# Tuning a nanobody against a STAS/SEC14 domain: a residue-by-residue account

The target is a STAS/SEC14 domain-containing protein from Reyranella; the binder is a nanobody, and both chains are numbered sequentially.

Target sequence: MLYWIIDSRKRLVTHTAEGELTRGDLTAYFDAVTAADAWSWRKLFDARKARPTMTAEDLMAIGVRIRAQHARGVAGPIAIVLPEVESDTFTRLLGFIAVADRPMRVFKTLDPARQWIETT

Starting nanobody sequence: EVQLVESGGGLVQPGGSLRLSCAASGYTSSINYMGWYRQAPGKGREFVAAIERSGFAMYADSVKGRFTISRDNSKNTVYLQMNSLRAEDTAVYYCAAIILGGPVTKYWGQGTQVTVSS

Modelled complex:
């Protein structure tokens, strides 16, 4: 499950994954951010409780979507809080996010991530 | 710091093949991905391919099926086999090393020219 808050006052998108994280979840999230014209905004991704179930094919499709959107307008900075349970799938998702040319940081806990993204 | 040295660029006919190499030195133990970006004249630098230390590979959609990235862990070297080359593949190809630390950091090579022309 993935849910998000698009805060126009702060120009900040917060998204949180709890339990199963799918390609469909991320696609719906990207559609919402695009519809809100918030692609260039700062992003906080809280994945502490995430259990990603995406296949390699799903990850490649997500990567295509990220690169296509970045080519049309620079994606905003992103802070990512890692899953508490190690996941090769999530590490590969990080790789697909990282190939975009945007400020990016990875964190173990939420408080430093929020502090960084809110001062960026 | 990480130093990257590319080689293998050149002039090739459409439909031809070329193999790029990139050797990494310096602080290589923290590198999560090594790979390739390219830049055609007047355009931005675009992602081509990258490979994780485990061998997991990522490709841009425009090169998937034609390009293959591989690595030699003993030499800290990555290779890009480019087959079925097209005129639109003409670019300077840059080796990159990506570290997924607190900050995500990219190191770049000097670039090698690939020209596809009849």

Every structure and binding effect described here is a computer prediction; none has been measured in the laboratory.

## 1. M58->I

The M58->I variant, altered in CDR2 of the starting nanobody, is expected to bind on par with the template. The binder's M58 lies against G95 and F96 of the target, and I58 rests on the same two residues. Both side chains are nonpolar and of similar size, which probably explains why so little changes. The starting design remains the template.

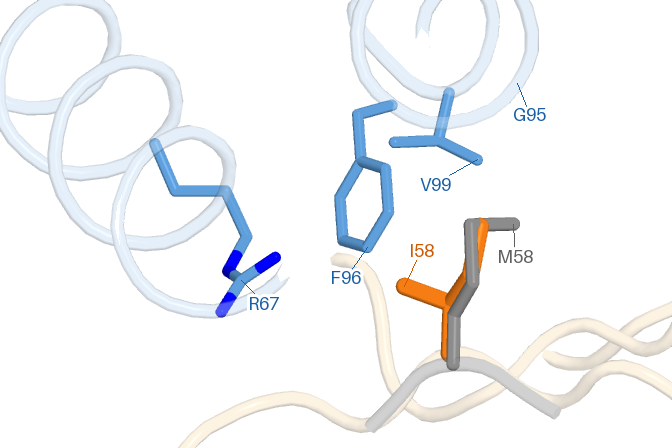
Close-up of M58->I, with the old side chain in gray, the new one in orange and target residues R67, G95, F96 and V99 in blue. Each close-up shows one of several predicted models, with close polar atoms joined by dashes; a bond that most other predictions lack is treated as absent in the text.

## 2. E52->W and G102->Y

In silico, pairing E52->W in CDR2 with G102->Y in CDR3 should lower predicted affinity for the target by a large margin. In the template, the binder's E52 forms a salt bridge with the target's R92, while G102 shares a backbone-to-backbone hydrogen bond with the target's V106. The model does not place the variant reliably, so its new contacts can't be read. Tryptophan has no negative charge to offer R92, which may contribute, but the pair can't be separated. The template is unchanged.

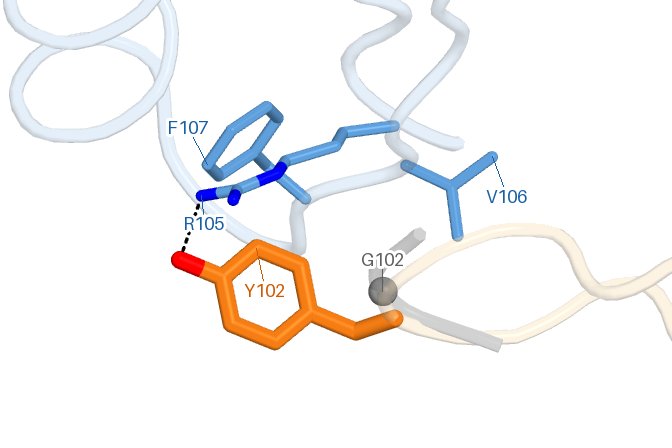
Close-up of G102->Y, with target residues R105, V106 and F107.

## 3. M58->Y

With M58->Y in CDR2, the binder is now predicted to bind the target less readily than the template. On paper the contacts look richer: Y58 still touches the target's G95 and F96, reaches R92 as well, and its side chain hydrogen-bonds to the backbone of R92. Elsewhere, the binder's I98 gains contact with the target's V99, while D61 loses its contact with V64. Perhaps the bulkier, more polar ring fits this spot less comfortably than methionine, but the contacts alone don't explain the drop. The starting design stays as the template.

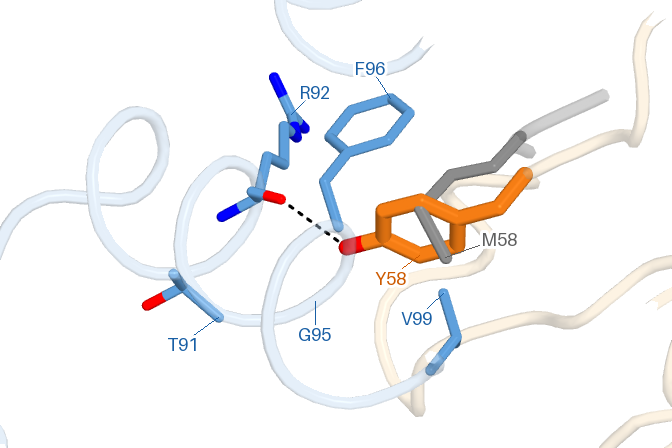
Close-up of M58->Y, with target residues T91, R92, G95, F96 and V99.

## 4. M58->Y and G101->S

M58->Y in CDR2 combined with G101->S in CDR3 is a large predicted loss for binding. In the template, M58 covers the target's G95 and F96, and G101 makes only slight contact with the target's V106. No dependable placement emerges for the variant, so neither new side chain can be assigned a contact. Y58 alone was also predicted to lower binding, though less severely; whether S101 accounts for the difference is unclear. The template carries on unaltered.

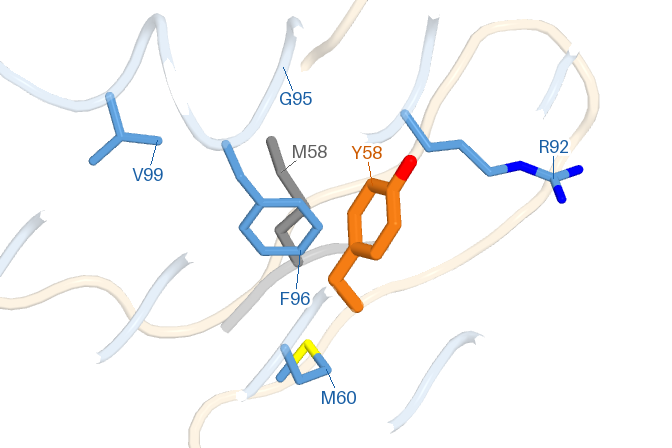
Close-up of M58->Y from the paired variant, with target residues M60, R92, G95, F96 and V99.

## 5. Y33->N

The Y33->N variant, changed in CDR1, is predicted to show far weaker binding than the template. The binder's Y33 lays its ring against the target's G95. With asparagine there, the model no longer gives a trustworthy arrangement of the two proteins. Asparagine is smaller, polar and not aromatic, so the likeliest reason is the loss of the ring's broad nonpolar surface. The starting design is still the template.

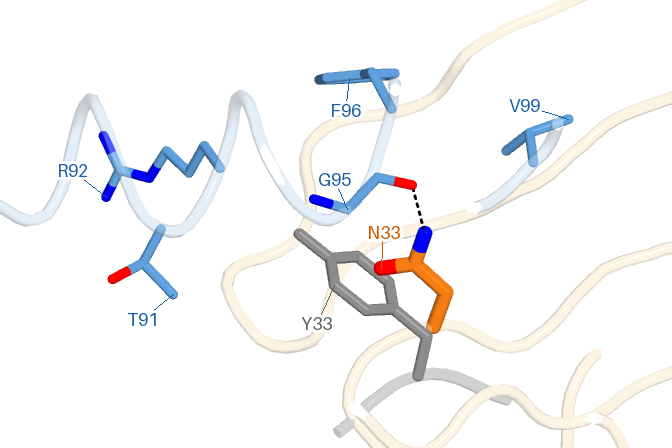
Close-up of Y33->N, with target residues T91, R92, G95, F96 and V99.

## 6. I98->L and L100->S

In silico, I98->L and L100->S, both in CDR3, should together lower predicted affinity for the target sharply. The template's I98 makes light contact with the target's A98 and V99, and its L100 brushes T91, L94, G95 and A98. The variant has no reliably predicted placement to compare. L100->S swaps a nonpolar side chain for a small polar one in mostly nonpolar surroundings, a plausible source of trouble, but the pair leaves the shares unresolved. The template does not change.

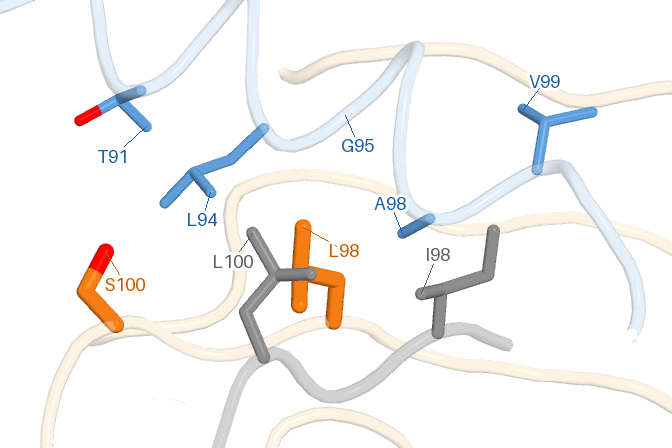
Close-up of I98->L and L100->S, with target residues T91, L94, G95, A98 and V99.

## 7. Y33->F

Carrying Y33->F in CDR1, the binder is now predicted to bind the target more readily than the template. F33 keeps the contact with the target's G95 that Y33 made. The one recorded loss is elsewhere, where the binder's K106 no longer rests against the target's V99. Phenylalanine keeps the aromatic ring and drops the hydroxyl, which had no recorded partner on the target; a less polar ring may simply suit this spot better. This variant becomes the new template.

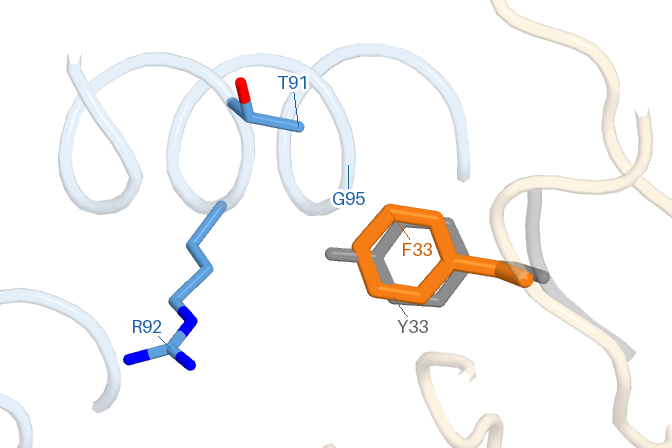
Close-up of Y33->F, with target residues T91, R92 and G95.

## 8. Y59->P and P103->G

Y59->P in CDR2 together with P103->G in CDR3 is a predicted loss for binding. In the template, the backbone of Y59 hydrogen-bonds to the target's R67, and P103 lightly meets M104 and R105. Neither P59 nor G103 keeps a steady contact with the target, and the binder's S54 also loses its hydrogen bond to R92. Proline limits what the backbone can do, so it is probably a poor choice where the contribution is a backbone hydrogen bond. The variant doesn't isolate either replacement, and the F33 design remains the template.

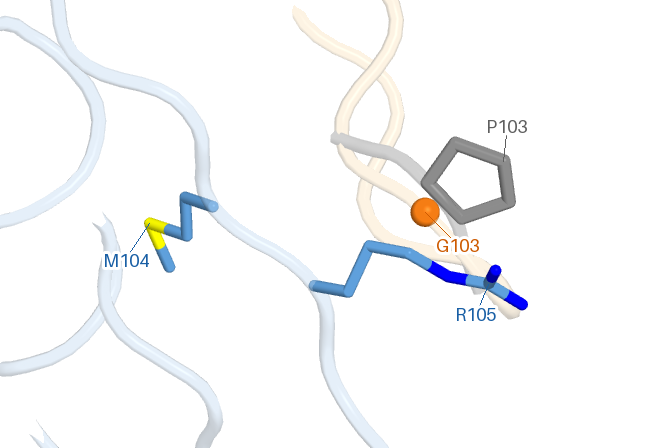
Close-up of P103->G, with target residues M104 and R105.

## 9. F33->M

The F33->M variant, altered in CDR1, is expected to show weaker binding than the template. M33 still touches the target's G95, and the binder's K106 regains its contact with V99. Against that, S54 loses its hydrogen bond to the target's R92, and L100 its contact with L94. Methionine is nonpolar but has no ring, which suggests that aromatic character matters here as well as greasiness. F33 stays in the template.

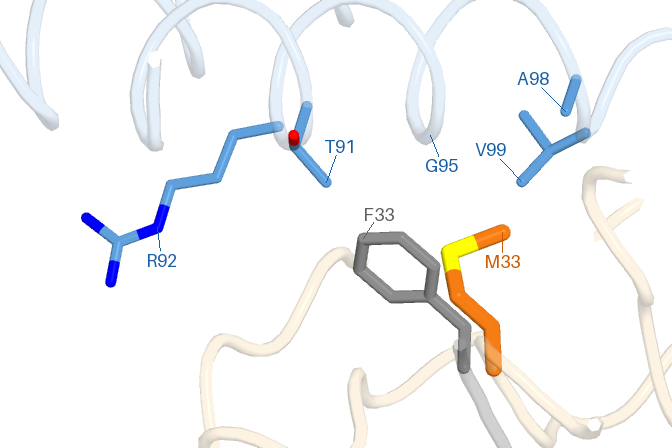
Close-up of F33->M, with target residues T91, R92, G95, A98 and V99.

## 10. F33->I and E52->K

In silico, F33->I in CDR1 plus E52->K in CDR2 should lower predicted affinity for the target by a wide margin. The template sets F33 against the target's G95 and joins E52 to R92 through a salt bridge. The variant's own placement is too uncertain to interpret. K52 would put a positive charge where a negative one had paired with the positively charged R92, so repulsion is a reasonable suspicion, although I33 may also contribute. The template holds.

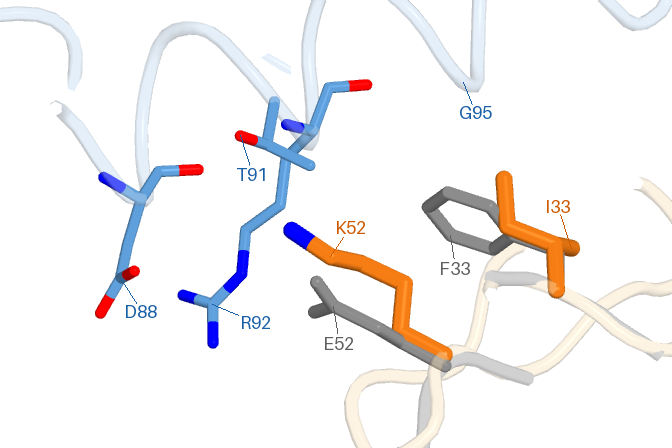
Close-up of F33->I and E52->K, laid onto the earlier design's pose, with target residues D88, T91, R92 and G95.

## 11. Y59->F and G101->S

Given Y59->F in CDR2 and G101->S in CDR3, the binder is now predicted to bind the target more readily than the template. The contacts don't make the reason obvious. Y59's backbone hydrogen bond to the target's R67 gives way to a slight contact from F59, and S101 touches V106 as lightly as G101 did. Elsewhere, the binder's P103 settles against the target's R105, while D61 loses contact with V64. Neither replacement can be credited separately. The design with F59 and S101 becomes the template.

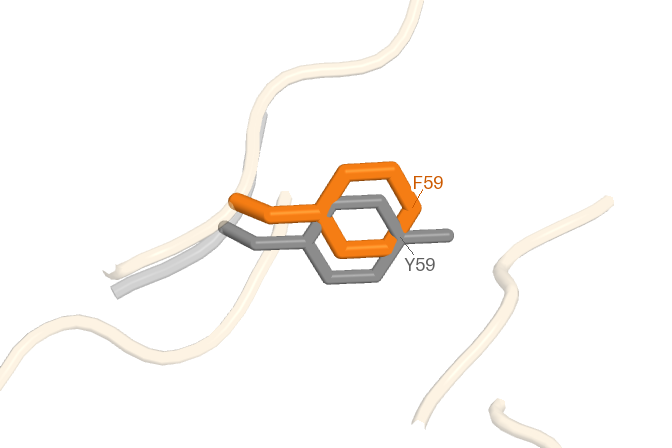
Close-up of Y59->F, where no target residue is close enough to be drawn.

## 12. F33->Y

F33->Y, which returns the original tyrosine to CDR1, is a predicted loss for binding. Y33 and F33 both lie against the target's G95, and no other contact is recorded as changing. The hydroxyl is the only chemical difference, and it again has no recorded partner on the target, so its added polarity is the likely drawback. The result agrees with the earlier Y33->F comparison, now in a different background. F33 remains in the template.

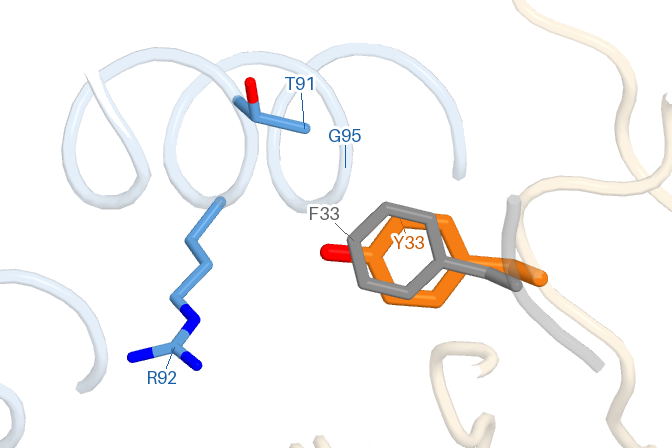
Close-up of F33->Y, with target residues T91, R92 and G95.

## 13. M58->W and K106->Y

The variant with M58->W in CDR2 and K106->Y in CDR3 is predicted to show far weaker binding than the template. W58 keeps the target's G95 and F96 and adds V99, and the binder's F33 gains T91. K106, however, had side-chain hydrogen bonds to the backbones of the target's A98 and A100, and Y106 retains only the one to A98. That lost bond may matter, but W58 changed too, so the cause stays open. The template is kept.

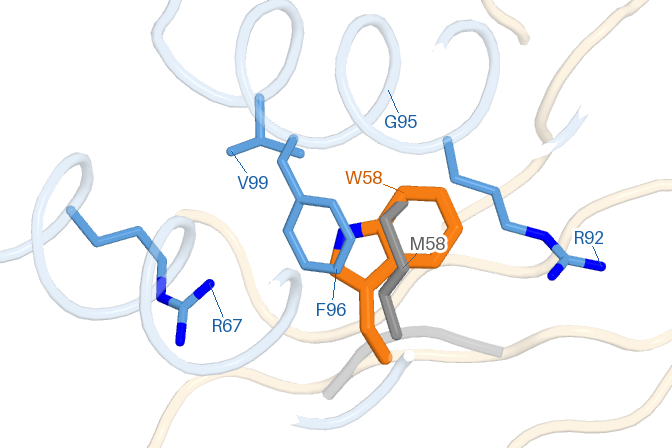
Close-up of M58->W, with target residues R67, R92, G95, F96 and V99.

## 14. M58->R and P103->T

In silico, M58->R in CDR2 with P103->T in CDR3 should lower predicted affinity for the target substantially. R58 still lies on the target's G95 and F96, and the binder's E52 adds a packing contact with R92. T103 meets the target's M104 and R105 only lightly, where P103 had rested more closely on R105. A charged arginine is probably less at home than methionine beside F96, though the paired change prevents a clean verdict. The template is again unchanged.

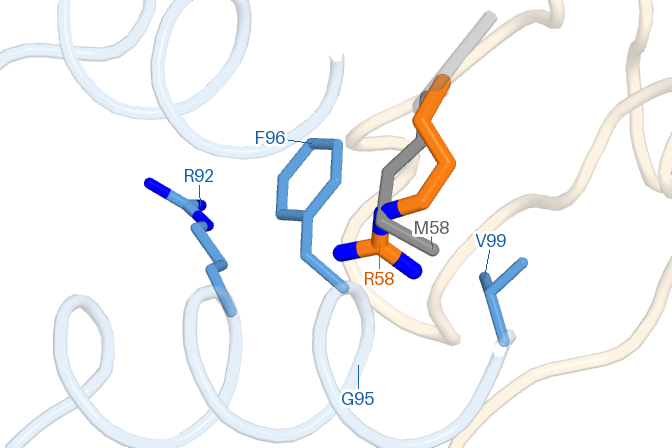
Close-up of M58->R, with target residues R92, G95, F96 and V99.

## 15. L100->R

With L100->R in CDR3, the binder is now predicted to bind the target much less readily than the template. R100 keeps L100's contact with the target's L94 and even gains a salt bridge with E86. The new charge pair evidently doesn't compensate in the prediction. A likely reason is the cost of placing a charged side chain among largely nonpolar neighbors. L100 stays in the template.

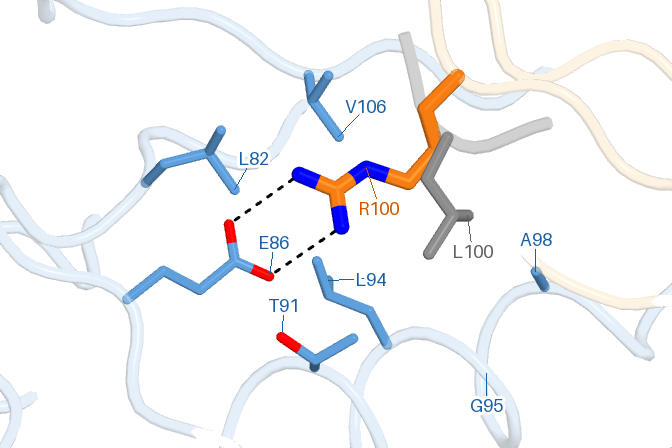
Close-up of L100->R, with target residues L82, E86, T91, L94, G95, A98 and V106.

## 16. E52->D and P103->V

E52->D in CDR2 combined with P103->V in CDR3 is a predicted gain for binding over the template. D52 preserves the salt bridge to the target's R92, and V103 still rests on R105. Around them, the binder's F33 gains contact with R92, and F56 with L59 and M60. Keeping the negative charge opposite R92 probably helps the pair to be tolerated, but the contacts don't show which replacement brings the improvement. This variant becomes the template.

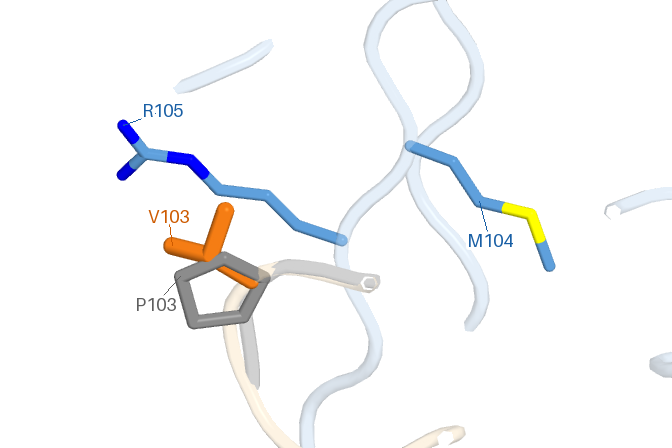
Close-up of P103->V, with target residues M104 and R105.

## The final design

The last variant is the best overall, and its predicted binding is far better than that of the starting nanobody. It carries Y33->F, E52->D, Y59->F, G101->S and P103->V.

Final nanobody sequence: EVQLVESGGGLVQPGGSLRLSCAASGYTSSINFMGWYRQAPGKGREFVAAIDRSGFAMFADSVKGRFTISRDNSKNTVYLQMNSLRAEDTAVYYCAAIILSGVVTKYWGQGTQVTVSS

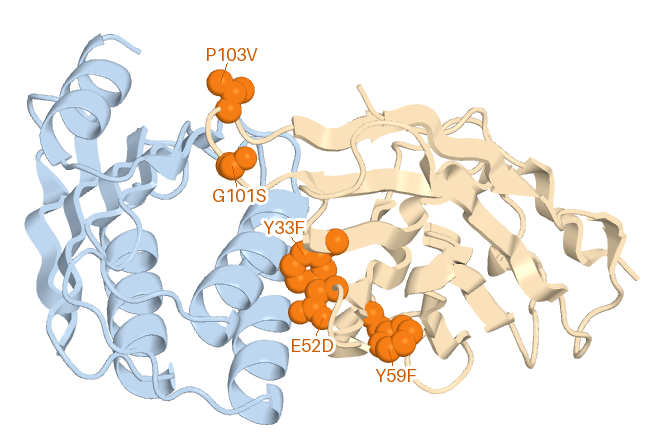
The whole final complex, with the target in pale blue, the binder in pale orange and the side chains that differ from the start as orange spheres.

## What this target wants from a binder

The predictions favor a nonpolar, aromatic side chain at binder position 33, against the target's G95. Phenylalanine is predicted to beat tyrosine in both direct comparisons; methionine is predicted to do worse than phenylalanine, and asparagine far worse than tyrosine.

At position 52, they favor an acidic residue facing the target's R92. Aspartate appears in an improved pair, while tryptophan and lysine appear in pairs with much poorer predictions, though always beside a second change.

Position 58, over G95 and F96, appears to want a medium-sized aliphatic side chain: methionine and isoleucine are predicted to be equivalent. Tyrosine is predicted to be worse on its own, and tryptophan and arginine occur only in poor pairs. Extra contacts here don't guarantee better predicted binding.

Position 100, near L94, favors leucine. Arginine is strongly disfavored even with a salt bridge to E86, and serine appears in a poor pair.

Other lessons are less certain. Phenylalanine is accepted at 59, while proline is best avoided there. Valine is accepted at 103, whereas glycine and threonine appear only in pairs that scored poorly in the predictions. Serine at 101 appears in both a poor pair and an improved one, so it earns no verdict alone. Keeping K106, which hydrogen-bonds to the backbones of A98 and A100, and G102, which pairs with V106 through its backbone, is the cautious choice, since each was replaced only once, in a poor pair.